# Recognizing a mixed aromatic and basic surface on a ribonuclease HI family protein

A surface that interleaves greasy side chains with positive charges poses a double problem: a binder must cover the nonpolar groups without stranding the charges away from water or a partner. Such a site lies on a ribonuclease HI family protein from Desulfomonile tiedjei, approached here by a helical minibinder of 84 residues. All structures and binding effects are evaluated by computer, and none is measured.

Target sequence: MSCKAYFDGSCFLNYCAIGYVIRDRDGFPVCRASEFAGRGDALKAEYLALVAVVERLTFLRINEATIHGDSRTVICQVNGQMNTRNSNRFLELIMRLRRFFLENPGWRLKWIPRQENGQADALATEGLNGVKRSKWNRLRPSSDPEQSLWSSA

Starting binder: MEIIDLAEIVLLLAASLTGGEVTEEQDYFMRRVAEEVKKLSPEEKREARREIRALVKDMQPKNPSLFSHSPFRDFLKKVEELLQ

In silico complex, binder last:
Amino acid sequence: MSCKAYFDGSCFLNYCAIGYVIRDRDGFPVCRASEFAGRGDALKAEYLALVAVVERLTFLRINEATIHGDSRTVICQVNGQMNTRNSNRFLELIMRLRRFFLENPGWRLKWIPRQENGQADALATEGLNGVKRSKWNRLRPSSDPEQSLWSSA
Amino acid sequence: MEIIDLAEIVLLLAASLTGGEVTEEQDYFMRRVAEEVKKLSPEEKREARREIRALVKDMQPKNPSLFSHSPFRDFLKKVEELLQ
């Protein structure tokens, strides 16, 4: 199966989330994800999003795919187009990702402009909604009758 | 509630205000923030101001367009005034 995948990370107040979409050759979505990804920064979220999409491609046994991202740093590091210092905090993730691509020669990793990655960006941003709601709900007093009515609606 | 949690809630709520008209849910949580801030001791208010300012300082270079939105700025200004 030949596919196009798109990934992005999102980070706000050191809460990270990831998003991706995988589309078949006709442009129909095969798979989507929007997931909270723990604490970190924007660059970490981008790497985690790429890990998530390559793991999903492996699970689905997709042998041919063009994988699109809008982070030049991530694309260049994983494609081997940039030196990776031993002190790079993502060294192990980069090496793991490079191994994924070596083991899957039908996969290509391609940079695209941010304006072309809107769906993956929206999915990543949506992945923060659970954390936002969890934090906001801490403002509801336990004795508030309106809280019970609204939360059950 | 810990002051750092309140500070994060303030910023998360403020950031949600960039999506157009304020929803009933957003308005409810804005009022709840105001009530929680008014309960703080003077020492807790000083701590809350410090935590909010530290978060803003960290996030502003990473989110420059966010700080141009009037609802975001207006809400933060109101919270800062309540913390005086």

On the target, Phe12, Leu13 and Tyr15 lie beside a helix that presents Lys132, Lys135, Trp136, Arg138 and Leu139. The binder meets them mainly with its first two helices. Both chains begin with a Leu13, so ownership matters throughout. Every substitution is made in the binder, and each step starts from the best design so far.

## Step 1: I9V+E36A

Binder Ile9, in helix 1, rests against target Lys135 and Leu139, while Glu36, in helix 2, grazes Leu139. Together, I9V+E36A tends to worsen predicted binding and is set aside. The variant has no reliable modelled placement, so its contacts are unknown. Both substitutions shorten side chains near Leu139 and may leave it less well covered.

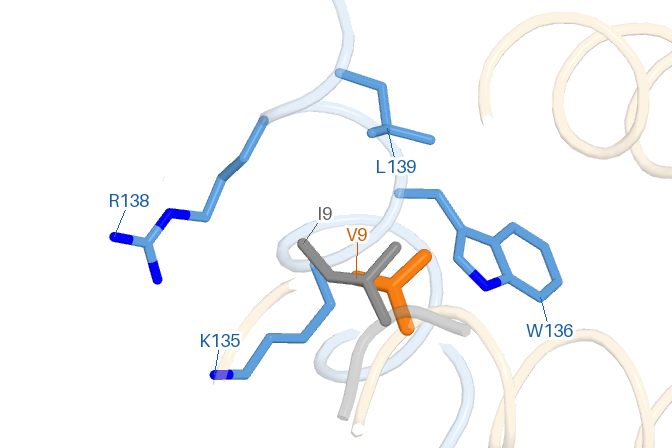
I9V is shown near target Lys135, Trp136, Arg138 and Leu139, with the old side chain gray, the new one orange and target residues blue. In every panel, a dashed line is a polar contact in that particular model; only those that persist from model to model count as bonds in the text.

## Step 2: F29D+R32Q

In helix 2, binder Phe29 lies against target Trp136, Leu139 and Arg140. Binder Arg32 touches Leu139 and hydrogen-bonds to its backbone. Relative to the starting design, F29D+R32Q makes a far poorer predicted binder, with no dependable pose. A carboxylate is probably costly against this greasy patch, and glutamine may fall short of the backbone.

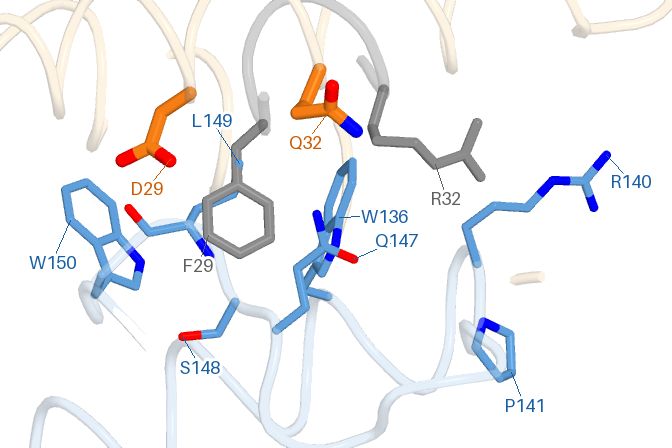
F29D+R32Q is shown with target residues including Trp136, Arg140 and Pro141.

## Step 3: R32L+L55F

Binder Arg32 is replaced along with Leu55, which reaches from helix 3 to target Leu13. Swapping in R32L+L55F is expected to leave a much weaker binder, and the model cannot settle on a complex. Leucine's side chain cannot donate a hydrogen bond, and phenylalanine may crowd position 55; either could be responsible.

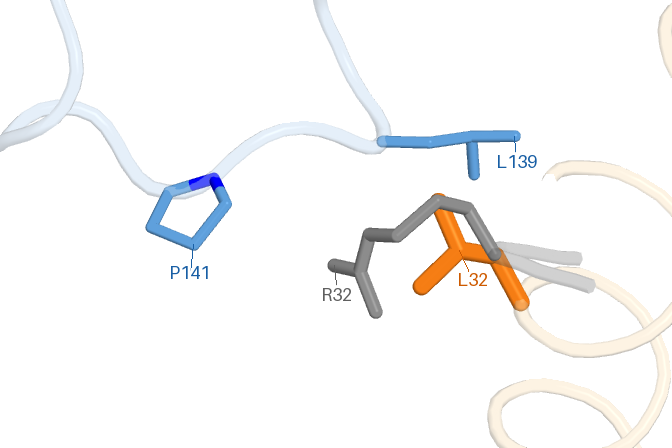
R32L is shown beside target Leu139 and Pro141.

## Step 4: D5E+L12F

In helix 1, binder Asp5 forms salt bridges with target Lys135 and Arg138. Binder Leu12 sits among target Phe12, Leu13, Lys132 and Lys135. Introduced together, D5E+L12F gives a greatly improved predicted affinity, and both substitutions are carried forward.

Glu5 keeps the salt bridges. The binder's new Phe12 retains the leucine's neighbors and also reaches target Tyr15 and Val131. The broader ring plausibly fills a hollow lined by nonpolar groups and lysine methylenes, although its share cannot be separated from that of Glu5.

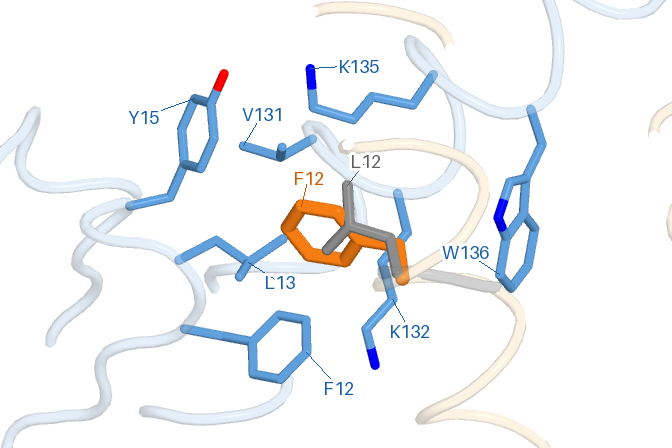
L12F is shown among target Phe12, Leu13, Tyr15, Val131, Lys132, Lys135 and Trp136.

## Step 5: E5L+K62E

Binder Glu5 pairs with target Lys135 and Arg138, whereas Lys62, in helix 3, has no lasting contact with the target. Should E5L+K62E be adopted, the target is predicted to be held more weakly, so the step 4 design stays.

Leu5 leans on Arg138 without salt bridges, Glu62 only brushes target Asp41 and Ala42, and binder Val33 loses Leu139. The missing charge pairing is a likely cost.

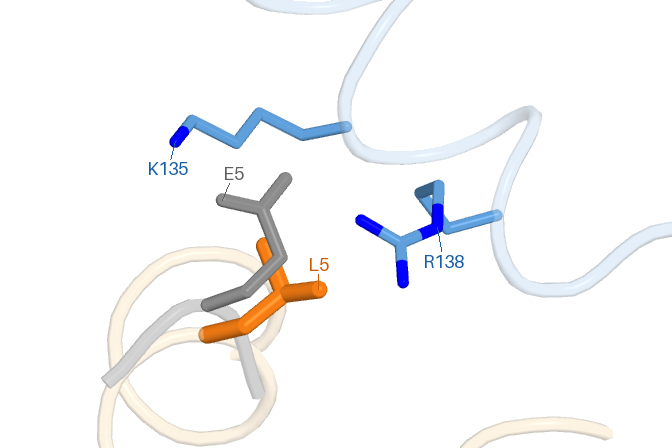
E5L is shown beside target Lys135 and Arg138.

## Step 6: E8N+Y28H

Binder Glu8, in helix 1, touches target Leu13, hydrogen-bonds to Tyr15 and forms a salt bridge with Lys135. Binder Tyr28, in helix 2, skims target Arg140, Pro141 and Trp150. For the E8N+Y28H variant, predicted affinity falls sharply, and no trustworthy pose emerges. Shorter and uncharged, asparagine probably cannot serve both Tyr15 and Lys135, though His28 may also contribute.

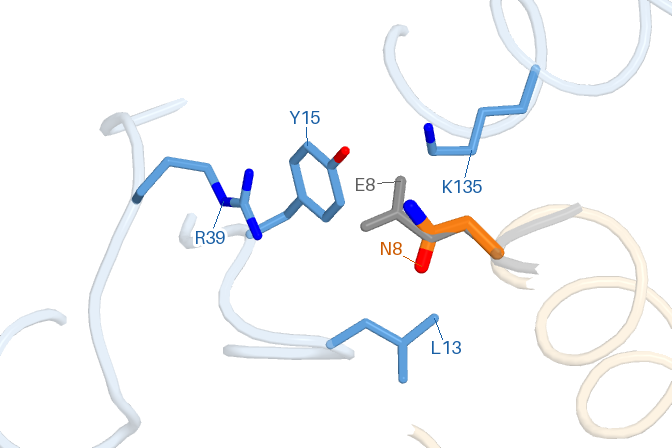
E8N, laid onto the earlier design's pose, is shown with target Leu13, Tyr15, Arg39 and Lys135.

## Step 7: F29R+L55G

Binder Phe29 spans target Trp136, Leu139 and Arg140, and binder Leu55 meets target Leu13. The F29R+L55G pair tends to worsen modelled binding severely.

Arg29 keeps only Trp136, Gly55 makes no regular contact, and binder Ser16 loses Trp136. Nonpolar cover thus shrinks at both ends of the site. The added positive charge may also suit this basic surface poorly, and glycine may loosen helix 3.

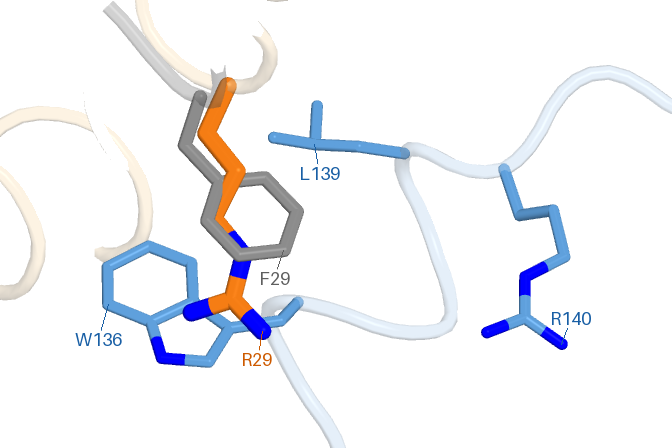
F29R is shown with target Trp136, Leu139 and Arg140.

## Step 8: E36K+N63H

Binder Glu36 grazes target Leu139, and Asn63, in the loop after helix 3, has no consistent target partner. Relative to the best design so far, E36K+N63H makes a better predicted binder, and both substitutions are kept.

Lys36 now lies against Leu139, presumably through its methylene chain. His63 touches target Phe12 and hydrogen-bonds to the backbone of target Cys11, as suits a ring that is both flat and polar. Either edge of the interface could supply the gain.

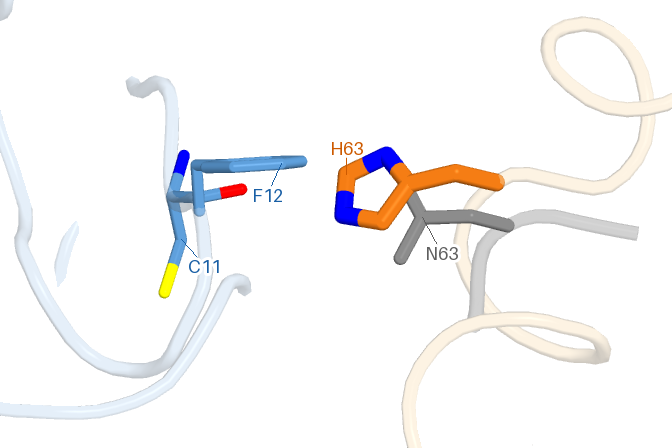
N63H is shown beside target Cys11 and Phe12.

## Step 9: E8I+R32L

Binder Glu8 engages target Leu13, Tyr15 and Lys135. Binder Arg32 hydrogen-bonds to the backbone of target Leu139 and now also touches Pro141. Swapping in E8I+R32L is expected to leave a far weaker binder, one the model cannot place with assurance. Neither hydrocarbon side chain can make the polar bonds of the residue it replaces, which probably explains the loss.

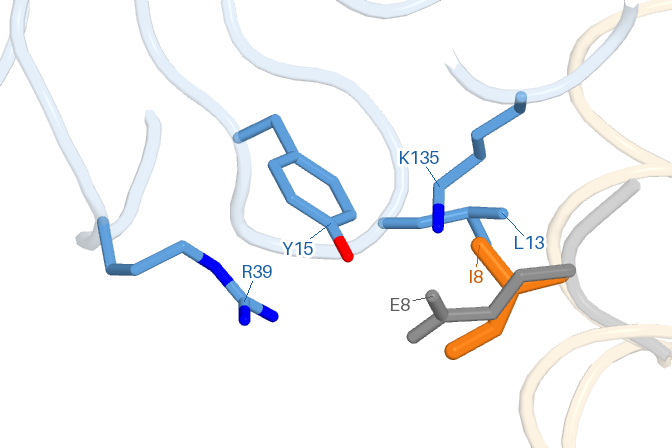
E8I, laid onto the earlier design's pose, is shown with target Leu13, Tyr15, Arg39 and Lys135.

## Step 10: F29V+K36R

Binder Phe29 covers target Trp136, Leu139 and Arg140, and binder Lys36 adjoins Leu139. With F29V+K36R introduced, predicted affinity is compromised, and the step 8 design stays.

Val29 reaches only Trp136. Arg36 and binder Val33 no longer hold Leu139, and His63 loses its hydrogen bond, although binder Glu25 gains contact with Trp136. Valine seems too short to span the patch, but Arg36 may share the blame.

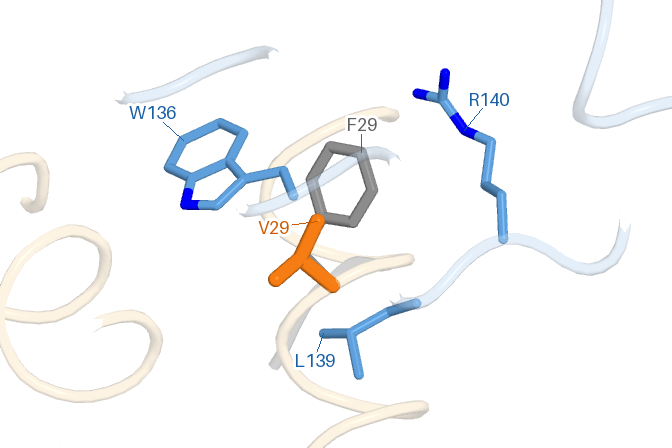
F29V is shown with target Trp136, Leu139 and Arg140.

## Step 11: M1Y+F29L

Binder Met1, at the chain's tip, lies against target Arg138, and Phe29 still meets Trp136, Leu139 and Arg140. Should M1Y+F29L be adopted, the target is predicted to be held about equally tightly, so neither substitution is retained.

Tyr1 finds no stable partner, while Leu29 keeps Trp136 and Leu139. Binder Glu8 gains a salt bridge with target Arg39, Ser16 loses Trp136, and His63 loses its hydrogen bond. Leucine appears long enough to do the ring's main job.

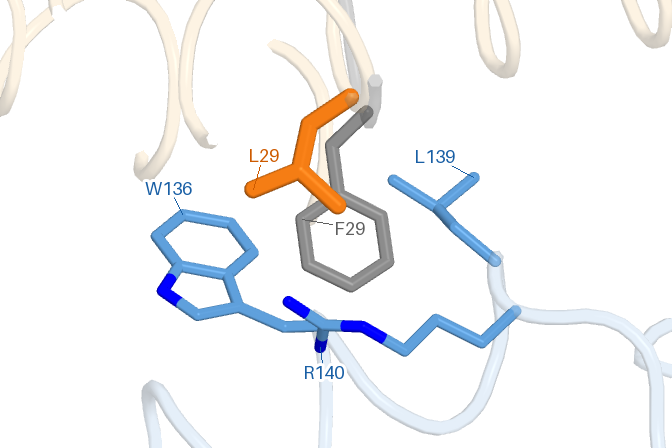
F29L is shown with target Trp136, Leu139 and Arg140.

## Step 12: L13H+R32N

Binder Leu13, in helix 1, rests on target Trp136, and binder Arg32 contacts Leu139 and Pro141. For the L13H+R32N variant, computed affinity drops steeply.

His13 makes no lasting contact, and Asn32 touches Leu139 without the backbone hydrogen bond. Binder Tyr28 picks up Trp136, but Ser16 loses it, Phe29 loses Arg140, and His63 loses its hydrogen bond. The likely costs are poorer nonpolar cover for the indole and too short a donor at position 32.

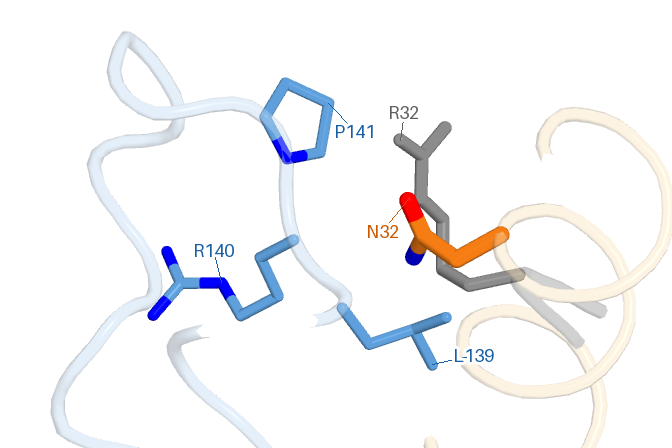
R32N is shown with target Leu139, Arg140 and Pro141.

## Step 13: E5K+L55A

In the best design so far, binder Glu5 pairs with target Arg138, and binder Leu55 touches target Leu13. The E5K+L55A pair tends to worsen predicted binding greatly, leaving the pose undetermined. Lysine would put a like charge beside Arg138, and alanine probably cannot reach the target's leucine.

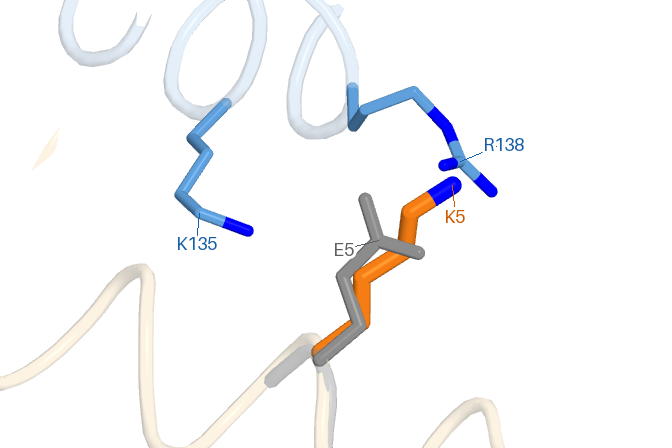
E5K, laid onto the earlier design's pose, is shown with target Lys135 and Arg138.

## Step 14: F12Q+K36I

The binder's Phe12 nestles among target Phe12, Leu13, Tyr15, Val131, Lys132 and Lys135, while binder Lys36 borders Leu139. Relative to the best design so far, F12Q+K36I makes a much poorer predicted binder, without a credible pose. Burying a polar amide in place of the ring is the likelier cause, though Ile36 is not tested alone.

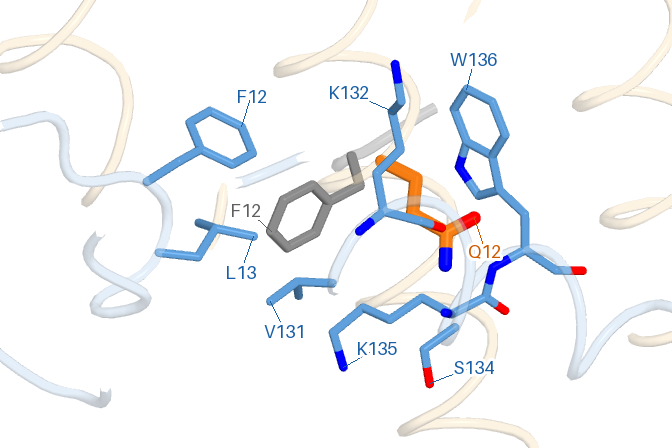
F12Q, laid onto the earlier design's pose, is shown with target residues including Phe12, Leu13, Val131, Lys132 and Lys135.

## Step 15: E8M+F29N

Binder Glu8 bonds to target Tyr15 and Lys135, and binder Phe29 lies over Trp136, Leu139 and Arg140. Swapping in E8M+F29N is expected to weaken binding greatly, and the resulting arrangement is uncertain. The pair puts a nonpolar residue at a charged contact and a polar one at a greasy contact, so both may be mismatched.

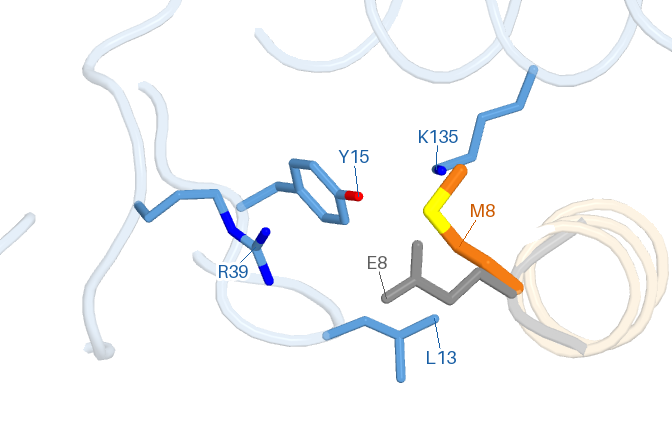
E8M, laid onto the earlier design's pose, is shown with target Leu13, Tyr15, Arg39 and Lys135.

## Step 16: F29L+K38R

Binder Phe29 contacts target Trp136, Leu139 and Arg140, while Lys38, in helix 2, has no regular target partner. Introduced together, F29L+K38R gives an improved predicted affinity, and both are carried forward.

Leu29 holds Trp136 and Leu139, and Arg38 stays out of the interface. The binder's Phe12 gains Trp136, while Ser16 loses it and Glu8 no longer presses against Lys135. These shifts do not clearly explain the gain, and since F29L accompanies a level result in step 11, it cannot take sole credit.

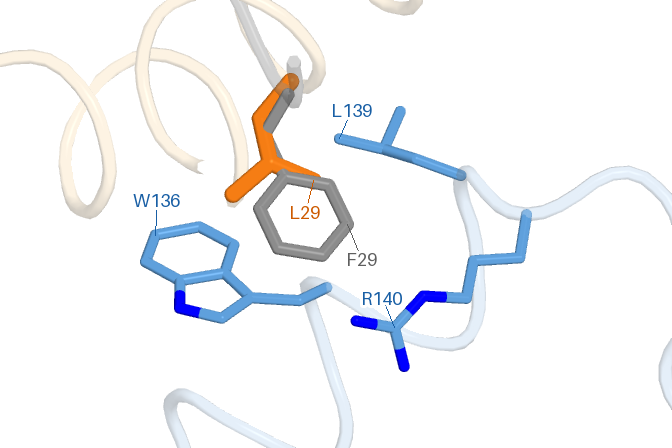
F29L is shown beside target Trp136, Leu139 and Arg140.

## Step 17: Y28F+L29M

Binder Tyr28 skims target Arg140 and Pro141, and binder Leu29 sits against Trp136 and Leu139. Should Y28F+L29M be adopted, the target is predicted to be held more weakly, so the pair is dropped.

Phe28 brushes target Arg140 and Ser151, and Met29 keeps leucine's partners. The contacts offer little explanation, though methionine's flexibility or the missing hydroxyl could matter.

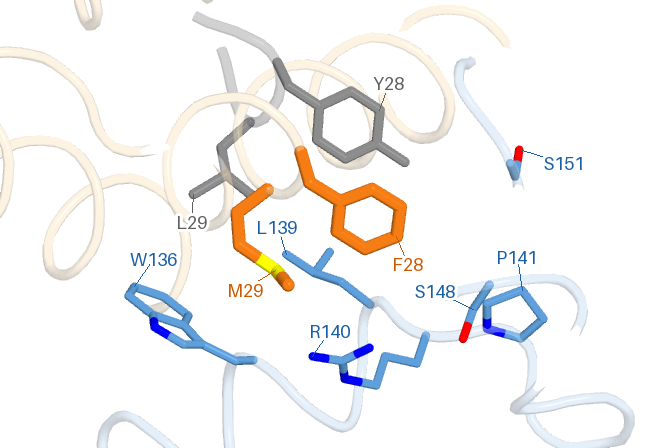
Y28F+L29M is shown with target residues including Trp136, Leu139, Arg140, Pro141 and Ser151.

## The overall best design

The step 16 design carries D5E+L12F+F29L+E36K+K38R+N63H. It is predicted to bind far better than the starting design, and its interface is modelled with confidence.

Final binder: MEIIELAEIVLFLAASLTGGEVTEEQDYLMRRVAEKVRKLSPEEKREARREIRALVKDMQPKHPSLFSHSPFRDFLKKVEELLQ

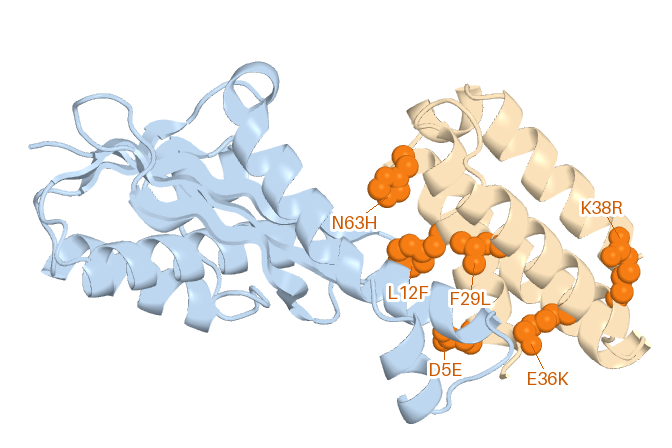
The whole final complex is shown with the target pale blue, the binder pale orange and side chains that differ from the start as orange spheres.

## What this target wants from a binder

Because substitutions come in pairs, individual preferences remain inferences. The predictions favor a nonpolar center, with phenylalanine at binder position 12 between the target's Phe12–Tyr15 segment and its lysine-bearing helix. Binder Ile9, Leu13, Val33 and a leucine or phenylalanine at 29 cover target Trp136 and Leu139, while binder Leu55 covers target Leu13.

Around this center they favor acids at binder positions 5 and 8, facing target Lys135, Arg138 and Tyr15, and a long arginine at 32 to reach the backbone of target Leu139. Lysine at binder position 36 and histidine at 63 extend the edges.

The predictions disfavor polar or charged residues at binder positions 12, 13 and 29, shortened side chains at 9, 29 and 55, added bulk at 55, loss of the negative charge at 5 or 8, and replacement of Arg32.